Side-chain changes in a minibinder against a HicB-like antitoxin

The target is a bacterial protein containing a HicB-like antitoxin domain.

Target sequence: MMNSRHLQYNVIFRPEPEGGFTALVPSLAGCISFGKDLSKAKEMIIDAIQGYLASLQKHGEPIPSDDENFVSSISIPKSLKAHYA

Starting binder sequence: SEELTEEEVKELVEELVEEIEELIERNEELLKRIDPQPGPVEPFLRYVRERVKRARKAKNGVEQAEKLAERLIEIKQILEELEKETRERLARQ

In silico complex, binder last:
């Protein structure tokens, strides 16, 4: 049985050229963090989400969640060309 | 566009870091002068400070350093747009 008492947020982790990872939450505009490795980036984005939600509650704004959302990947044929440099 | 040498890319990264640090400082000063608005500007500036701190220590080969410069250019553009928007808000205040 899943624990239904948690809010769910999808997180994107992006490795950066200088090392480390950016973490961002698309459903929370501007909720972003950085960590030197995935473990730290996860820790930092959890903290950022909690602060973001506290701010929304303080200002009486709606609390979004990804509880009803799902994530999928869509393949695009390579026949479309990116910009040539 | 000609490929940059390793030294040219490293100089570009250093210049971008310096410009970004100046933009952070300017944005922080401007934001003290407006009423708080909903939004994530302070966390974004903190994020940029961490990215820049790591960029200063990076020891990349040419290809990774070029990617870093591209990411720093993106950050610089966001900070420039933020500064422009903040100045426009101050003009309306």
């Amino acid at each position: 049985m899943m624990n239904s008492r948690h809010l769910q947020y999808n997180v994107i982790f992006r490795p950066e050229p200088e090392g480390g990872f950016t973490a961002l939450v698309p459903s929370l505009a501007g909720c972003i963090s950085f960590g030197k490795d995935l473990s730290k980036a996860k820790e930092m984005i959890i903290d950022a989400i909690q602060g973001y939600l506290a701010s929304l509650q303080k200002h009486g704004e709606p609390i979004p969640s990804d509880d009803e959302n799902f994530v999928s990947s869509i393949s695009i044929p390579k026949s479309l060309k990116a910009h040539y440099a | 566009s000609e490929e940059l040498t390793e030294e040219e890319v490293k100089e570009l990264v250093e210049e971008l870091v310096e410009e970004i640090e100046e933009l952070i400082e300017r944005n922080e000063e401007l934001l003290k002068r407006i009423d708080p608005q909903p939004g994530p500007v302070e966390p974004f500036l903190r994020y940029v400070r961490e990215r820049v701190k790591r960029a200063r220590k990076a020891k990349n080969g040419v290809e990774q350093a070029e990617k870093l410069a591209e990411r720093l250019i993106e950050i610089k553009q966001i900070l420039e747009e933020l500064e422009k928007e903040t100045r426009e808000r101050l003009a309306r205040q």

Nothing here rests on a binding measurement; every structure and every effect is a prediction.

The first step is F44M, in the binder's second helix, where the phenylalanine only grazes target I32. Predicted affinity is higher, and this variant becomes the incumbent, the best design so far and the base for further changes. The methionine lies lightly against target G30 and I32, and elsewhere binder E74 gains a salt bridge to target R14. A flexible side chain may let the binder settle more comfortably than a rigid ring does.

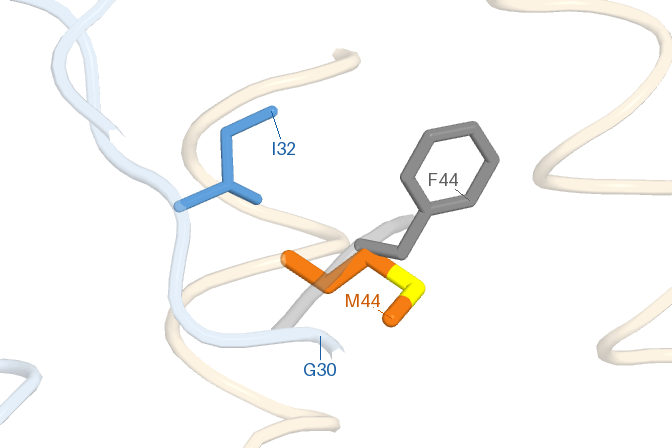
F44M beside target G30 and I32, with the old side chain in gray, the new one in orange and target residues in blue. Throughout, dashed lines are the polar contacts of just the one model drawn; the description keeps to bonds found in a majority of the models.

The next step pairs P40L with R46K, both in helix 2. The proline rests on target G30 and Y52, while the arginine lies against target M44 and forms a salt bridge with target D47. Together the changes are predicted to diminish binding, so the incumbent stays. The leucine keeps only Y52 and the lysine only target M44, although binder Q37 now reaches target H59. The lost G30 contact, the lost salt bridge or both could be responsible.

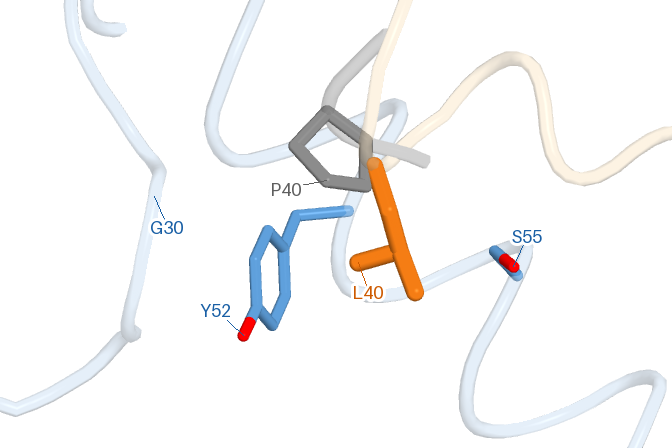
P40L with target G30, Y52 and S55.

In helix 3, E74K replaces the glutamate that pairs with target R14. Predicted affinity is lower, and the change is dropped. The lysine finds no lasting partner, and binder P40 slips off target G30. The likely cause is the charge reversal, which removes an attraction and sets a positive group near an arginine.

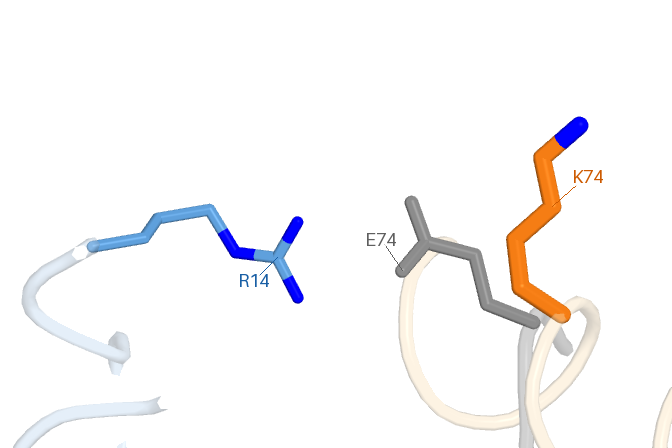
E74K with target R14.

Y47N alters a helix 2 tyrosine that hydrogen-bonds to target T22 and lies across target T22, I32, S33 and F34. This is predicted to diminish binding greatly, and the tyrosine stays. The variant cannot be placed reliably on the target, so its contacts are unknown. Asparagine can form hydrogen bonds, but it is probably too short to cover these strand residues as the ring does.

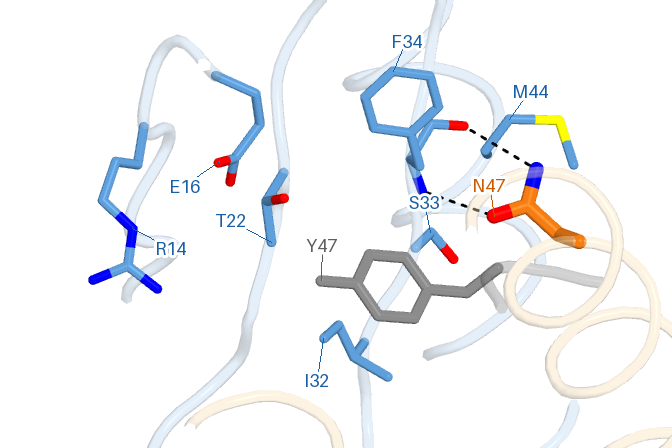
Y47N with target residues including T22, I32, S33 and F34.

Y47S puts serine in place of the same tyrosine, over target T22 and I32 to F34. Predicted affinity is again far lower than the incumbent's, and no dependable bound arrangement emerges. Serine has a hydroxyl too, but holds it close to the backbone, which suggests that the group is of little use without the ring's reach and surface.

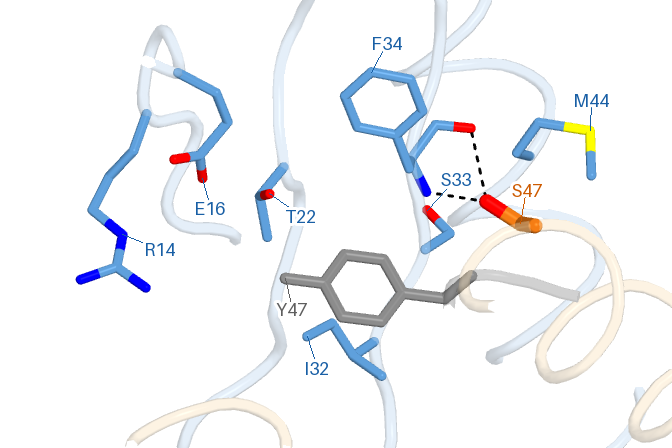
Y47S amid target residues including T22, I32, S33 and F34.

P40S and L68Y come in one step. The proline touches target G30 and Y52, and the leucine, in helix 3, sits on the target's loop residues P17 and E18. The pair gives lower predicted affinity and is set aside. The tyrosine keeps the leucine's partners, whereas the serine holds Y52 and loses G30. That loss may matter, but so may the bulk of the new ring.

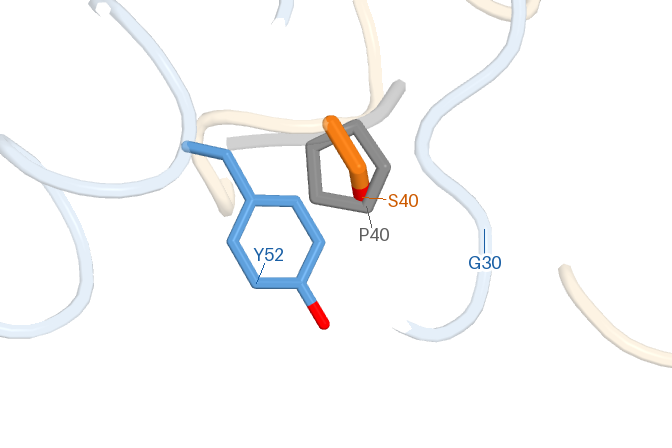
P40S with target G30 and Y52.

R46Y exchanges the arginine that contacts target M44 and D47 for an aromatic residue. The change is predicted to diminish binding and is not kept. Tyrosine still leans on target M44 but cannot form the salt bridge to D47, and binder P40 loses target G30. Nonpolar contact alone seems a poor substitute for the charge pair.

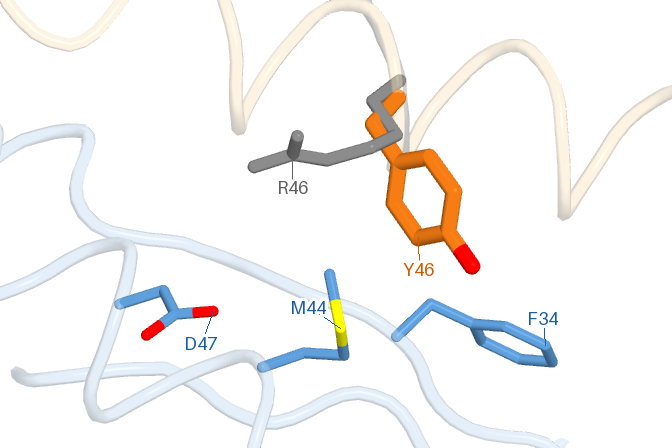
R46Y with target F34, M44 and D47.

R51E reverses a charge in helix 2. The arginine forms salt bridges with target E16 and E18, hydrogen-bonds to target T22 and rests on target F34, though it also sits near the positive target R14. Predicted affinity is far lower, and the incumbent stands. There is no trustworthy model of this complex, but a glutamate facing E16 and E18 would plausibly be repelled more than R14 could attract it.

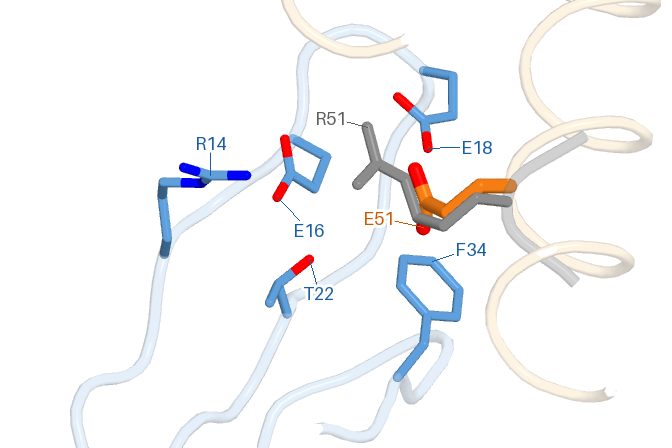
R51E, laid onto the earlier design's pose, with target R14, E16, E18, T22 and F34.

P43D changes a helix 2 proline that sits against target A48. It is predicted to diminish binding, so the proline remains. The aspartate makes no stable contact, and binder R46 loses its hold on target M44 and D47. An acid probably suits neither the nonpolar A48 nor the negative D47 beside it.

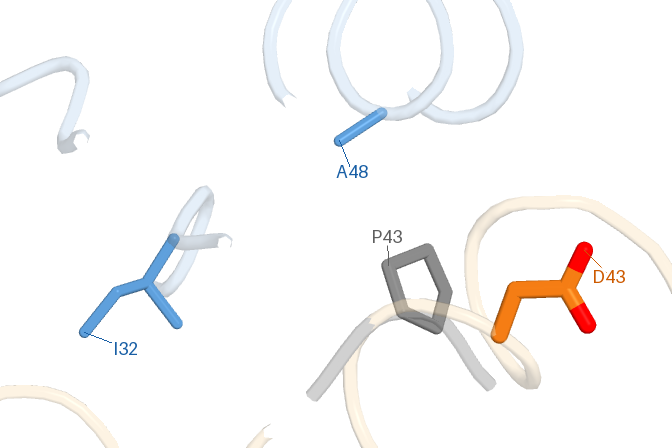
P43D with target I32 and A48.

The following step combines G39A, in the loop before helix 2, with A55V, within that helix. The glycine only brushes target S55, and the alanine is similarly marginal against target E18. The pair is predicted to boost binding, and both changes enter the incumbent. Binder A39 now rests on target Y52 and binder V55 on E18, while binder P36 gains target H59 and binder V62 gains target P17. Each slightly larger side chain may fill a gap, though their contributions cannot be separated.

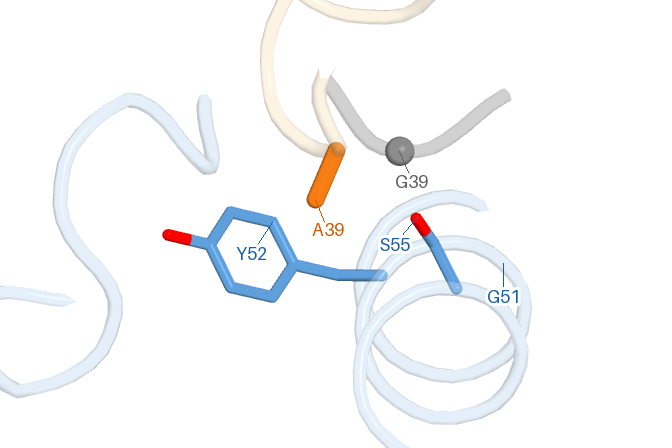
G39A with target G51, Y52 and S55.

R51K comes together with E74R. Binder R51 engages target E16, E18, T22 and F34, and binder E74 pairs with target R14. Against the new incumbent, predicted affinity is lower, and neither change is kept. The lysine preserves the salt bridges to E16 and E18 but gives up T22 and F34, and R74 has no settled partner. Binder R54 gains a salt bridge to E18, but binder A39, R46 and E50 lose their links to target Y52, D47 and F34, respectively. Position 51 may need more than a positive charge, although the reversal at 74 could explain the result by itself.

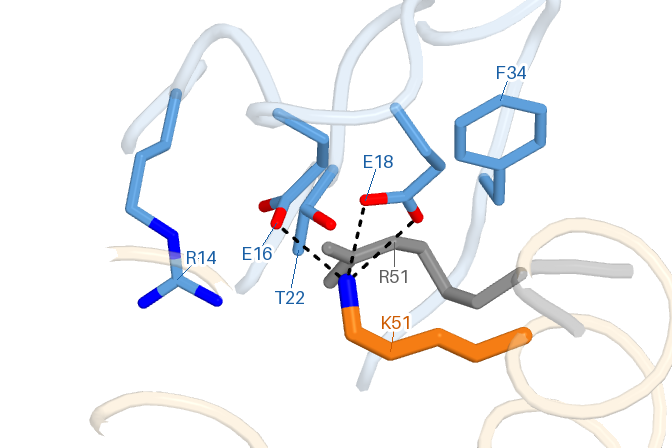
R51K with target R14, E16, E18, T22 and F34.

P38Y and Y47H are tried together. The loop proline scarcely reaches target S55, while the tyrosine covers target T22, I32, S33 and F34. The combination is predicted to diminish binding sharply and is discarded. Binder Y38 meets target H59. The histidine touches T22, I32 and S33 and hydrogen-bonds to the S33 backbone, but lacks the F34 contact and the hydrogen bond to T22. Binder P36, P40 and R54 also lose interactions with target H59, G30 and the E18 backbone, respectively. Given the earlier changes at 47, the smaller ring is the likelier cause, though P38Y may contribute.

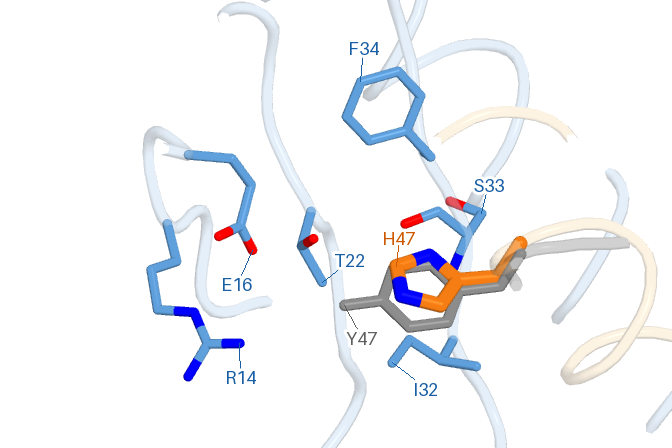
Y47H with target R14, E16, T22, I32, S33 and F34.

R46K returns, now with E74L. The arginine contacts target M44 and D47, and the glutamate target R14. Predicted affinity is lower, leaving the incumbent in place. The lysine only skims target M44 and the leucine has no consistent contact, so neither salt bridge survives. Binder P36, M44 and R71 also come away from target H59, G30 and P17, respectively. The missing charge pairs are a likely reason, and once more lysine does not take over the bridge to D47.

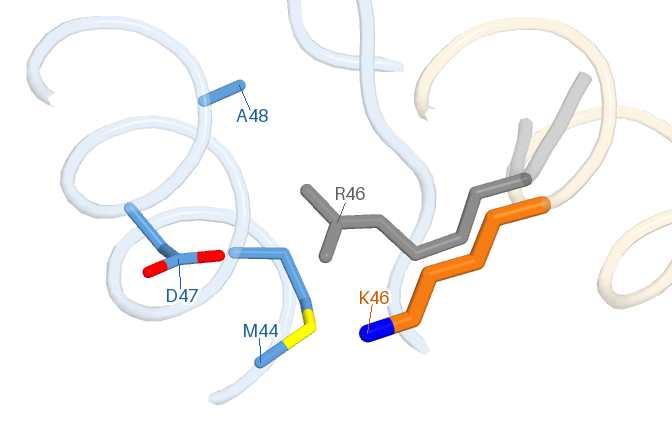
R46K with target M44, D47 and A48.

A39M and E74N change the alanine on target Y52 and the glutamate opposite target R14. They are predicted to diminish binding and are not carried forward. The methionine makes only glancing contact with target A29 and Y52, the asparagine holds nothing steadily, and binder P36 and M44 lose target H59 and G30. Methionine may be too long for this spot, but the lost salt bridge could equally be the cause.

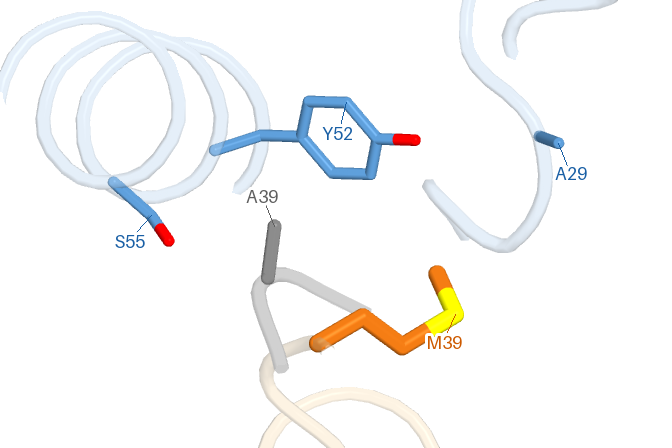
A39M with target A29, Y52 and S55.

P40A is a single change to the proline that touches target G30 and Y52. Predicted affinity is higher, and the alanine joins the incumbent. It keeps G30 and releases Y52, the reverse of what leucine and serine do in their paired steps, so G30 may be the more useful partner. No new contact explains the gain, although a small, helix-friendly residue could ease the local fit.

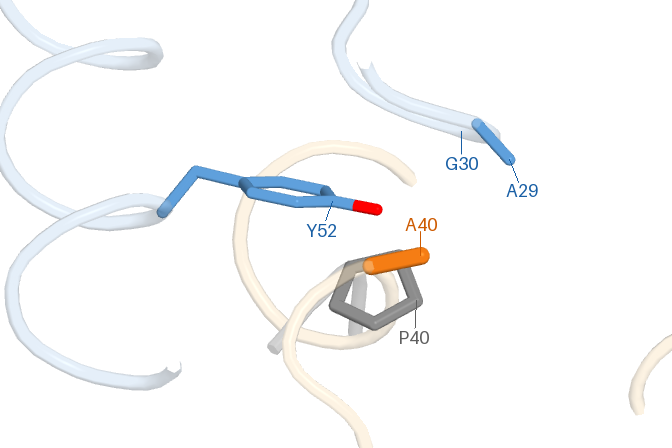
P40A with target A29, G30 and Y52.

E74P places a proline in helix 3, at the site of the salt bridge to target R14. The variant has far lower predicted affinity and is rejected. The proline does not engage the target, and binder R51 loses its hydrogen bond to target T22. The drop exceeds those seen with other replacements at 74, perhaps because proline, lacking a backbone amide hydrogen, also disturbs the helix.

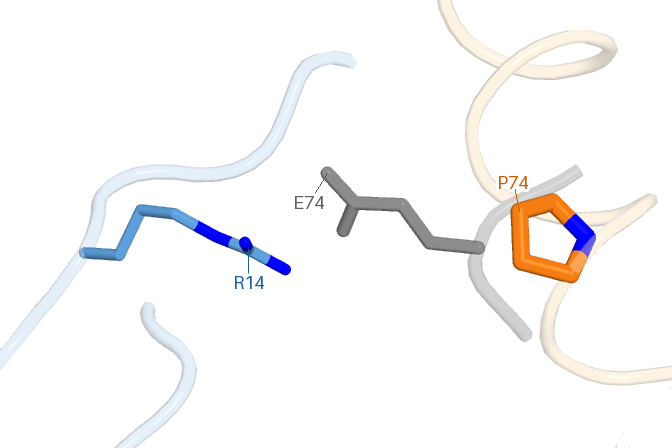
E74P with target R14.

L68Q swaps the leucine on target P17 and E18 for a polar residue of similar size. The change is predicted to diminish binding, so leucine is retained. Glutamine keeps only P17. Binder R71 gains a hydrogen bond to the backbone of target P15, but binder E50 leaves target F34 and binder R51 loses its bond to target T22. Leucine's branched, nonpolar shape may seat this target loop better.

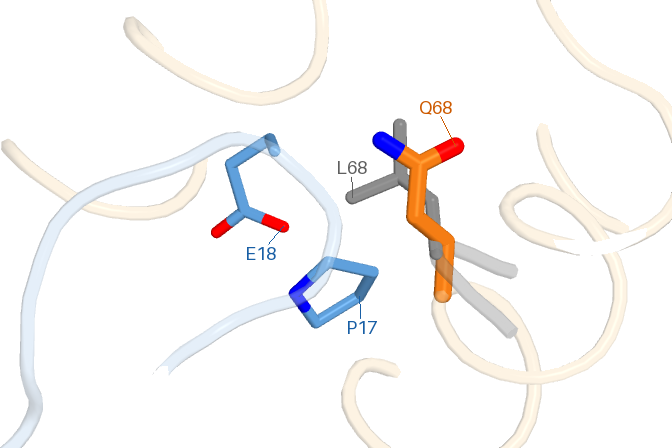
L68Q with target P17 and E18.

A39V enlarges the loop alanine, which in the current incumbent touches target Y52 and L56. Predicted affinity is lower, and the alanine stays. Valine keeps those partners and adds target S55, while binder A40 picks up Y52, so the contacts do not account for the result. Branching close to the backbone might strain the loop.

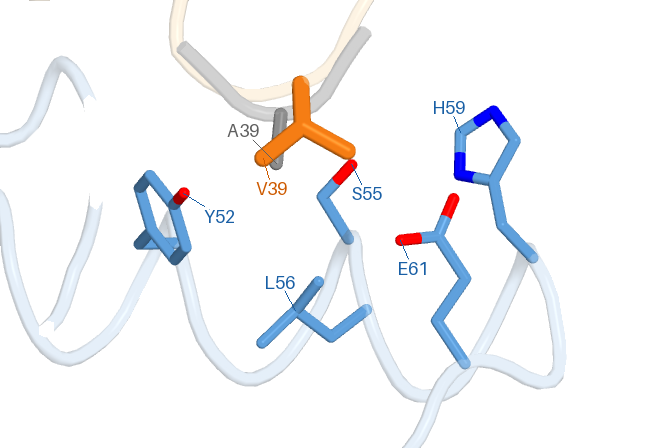
A39V with target Y52, S55, L56, H59 and E61.

The best design overall carries F44M, G39A, A55V and P40A. Its predicted affinity is far higher than that of the starting binder, and its interface is modelled with confidence.

Final binder sequence: SEELTEEEVKELVEELVEEIEELIERNEELLKRIDPQPAAVEPMLRYVRERVKRVRKAKNGVEQAEKLAERLIEIKQILEELEKETRERLARQ

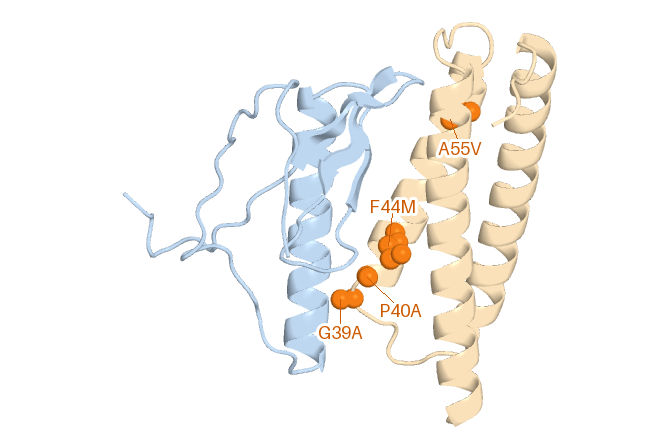
The whole final complex, with the target in pale blue, the binder in pale orange and the side chains that differ from the start as orange spheres.

The predictions favor a binder built around Y47 and R51. Position 47 calls for a large aromatic ring that covers target I32, S33 and F34 and hydrogen-bonds to target T22. Position 51 calls for an arginine that pairs with target E16 and E18 while also reaching T22 and F34. Matched charges support this center, with arginine at binder 46 for target D47 and glutamate at binder 74 for target R14.

Around the target's P17 and E18, the predictions favor leucine at binder 68, and the best design also has valine at 55, which is tested only together with G39A. Binder R54 and R71 contact this region too, but are never varied. Toward target G30 and Y52, modest or flexible nonpolar side chains fare best: alanine at binder 39 and 40, and methionine at binder 44, with proline kept at 43 against target A48.

The predictions argue against shrinking binder residue 47, placing an acid at 43 or 51, giving up the salt bridges at 46 and 74, and putting proline into helix 3 at 74. They also disfavor side chains larger than alanine at 39, where touching more of the target does not bring higher predicted affinity.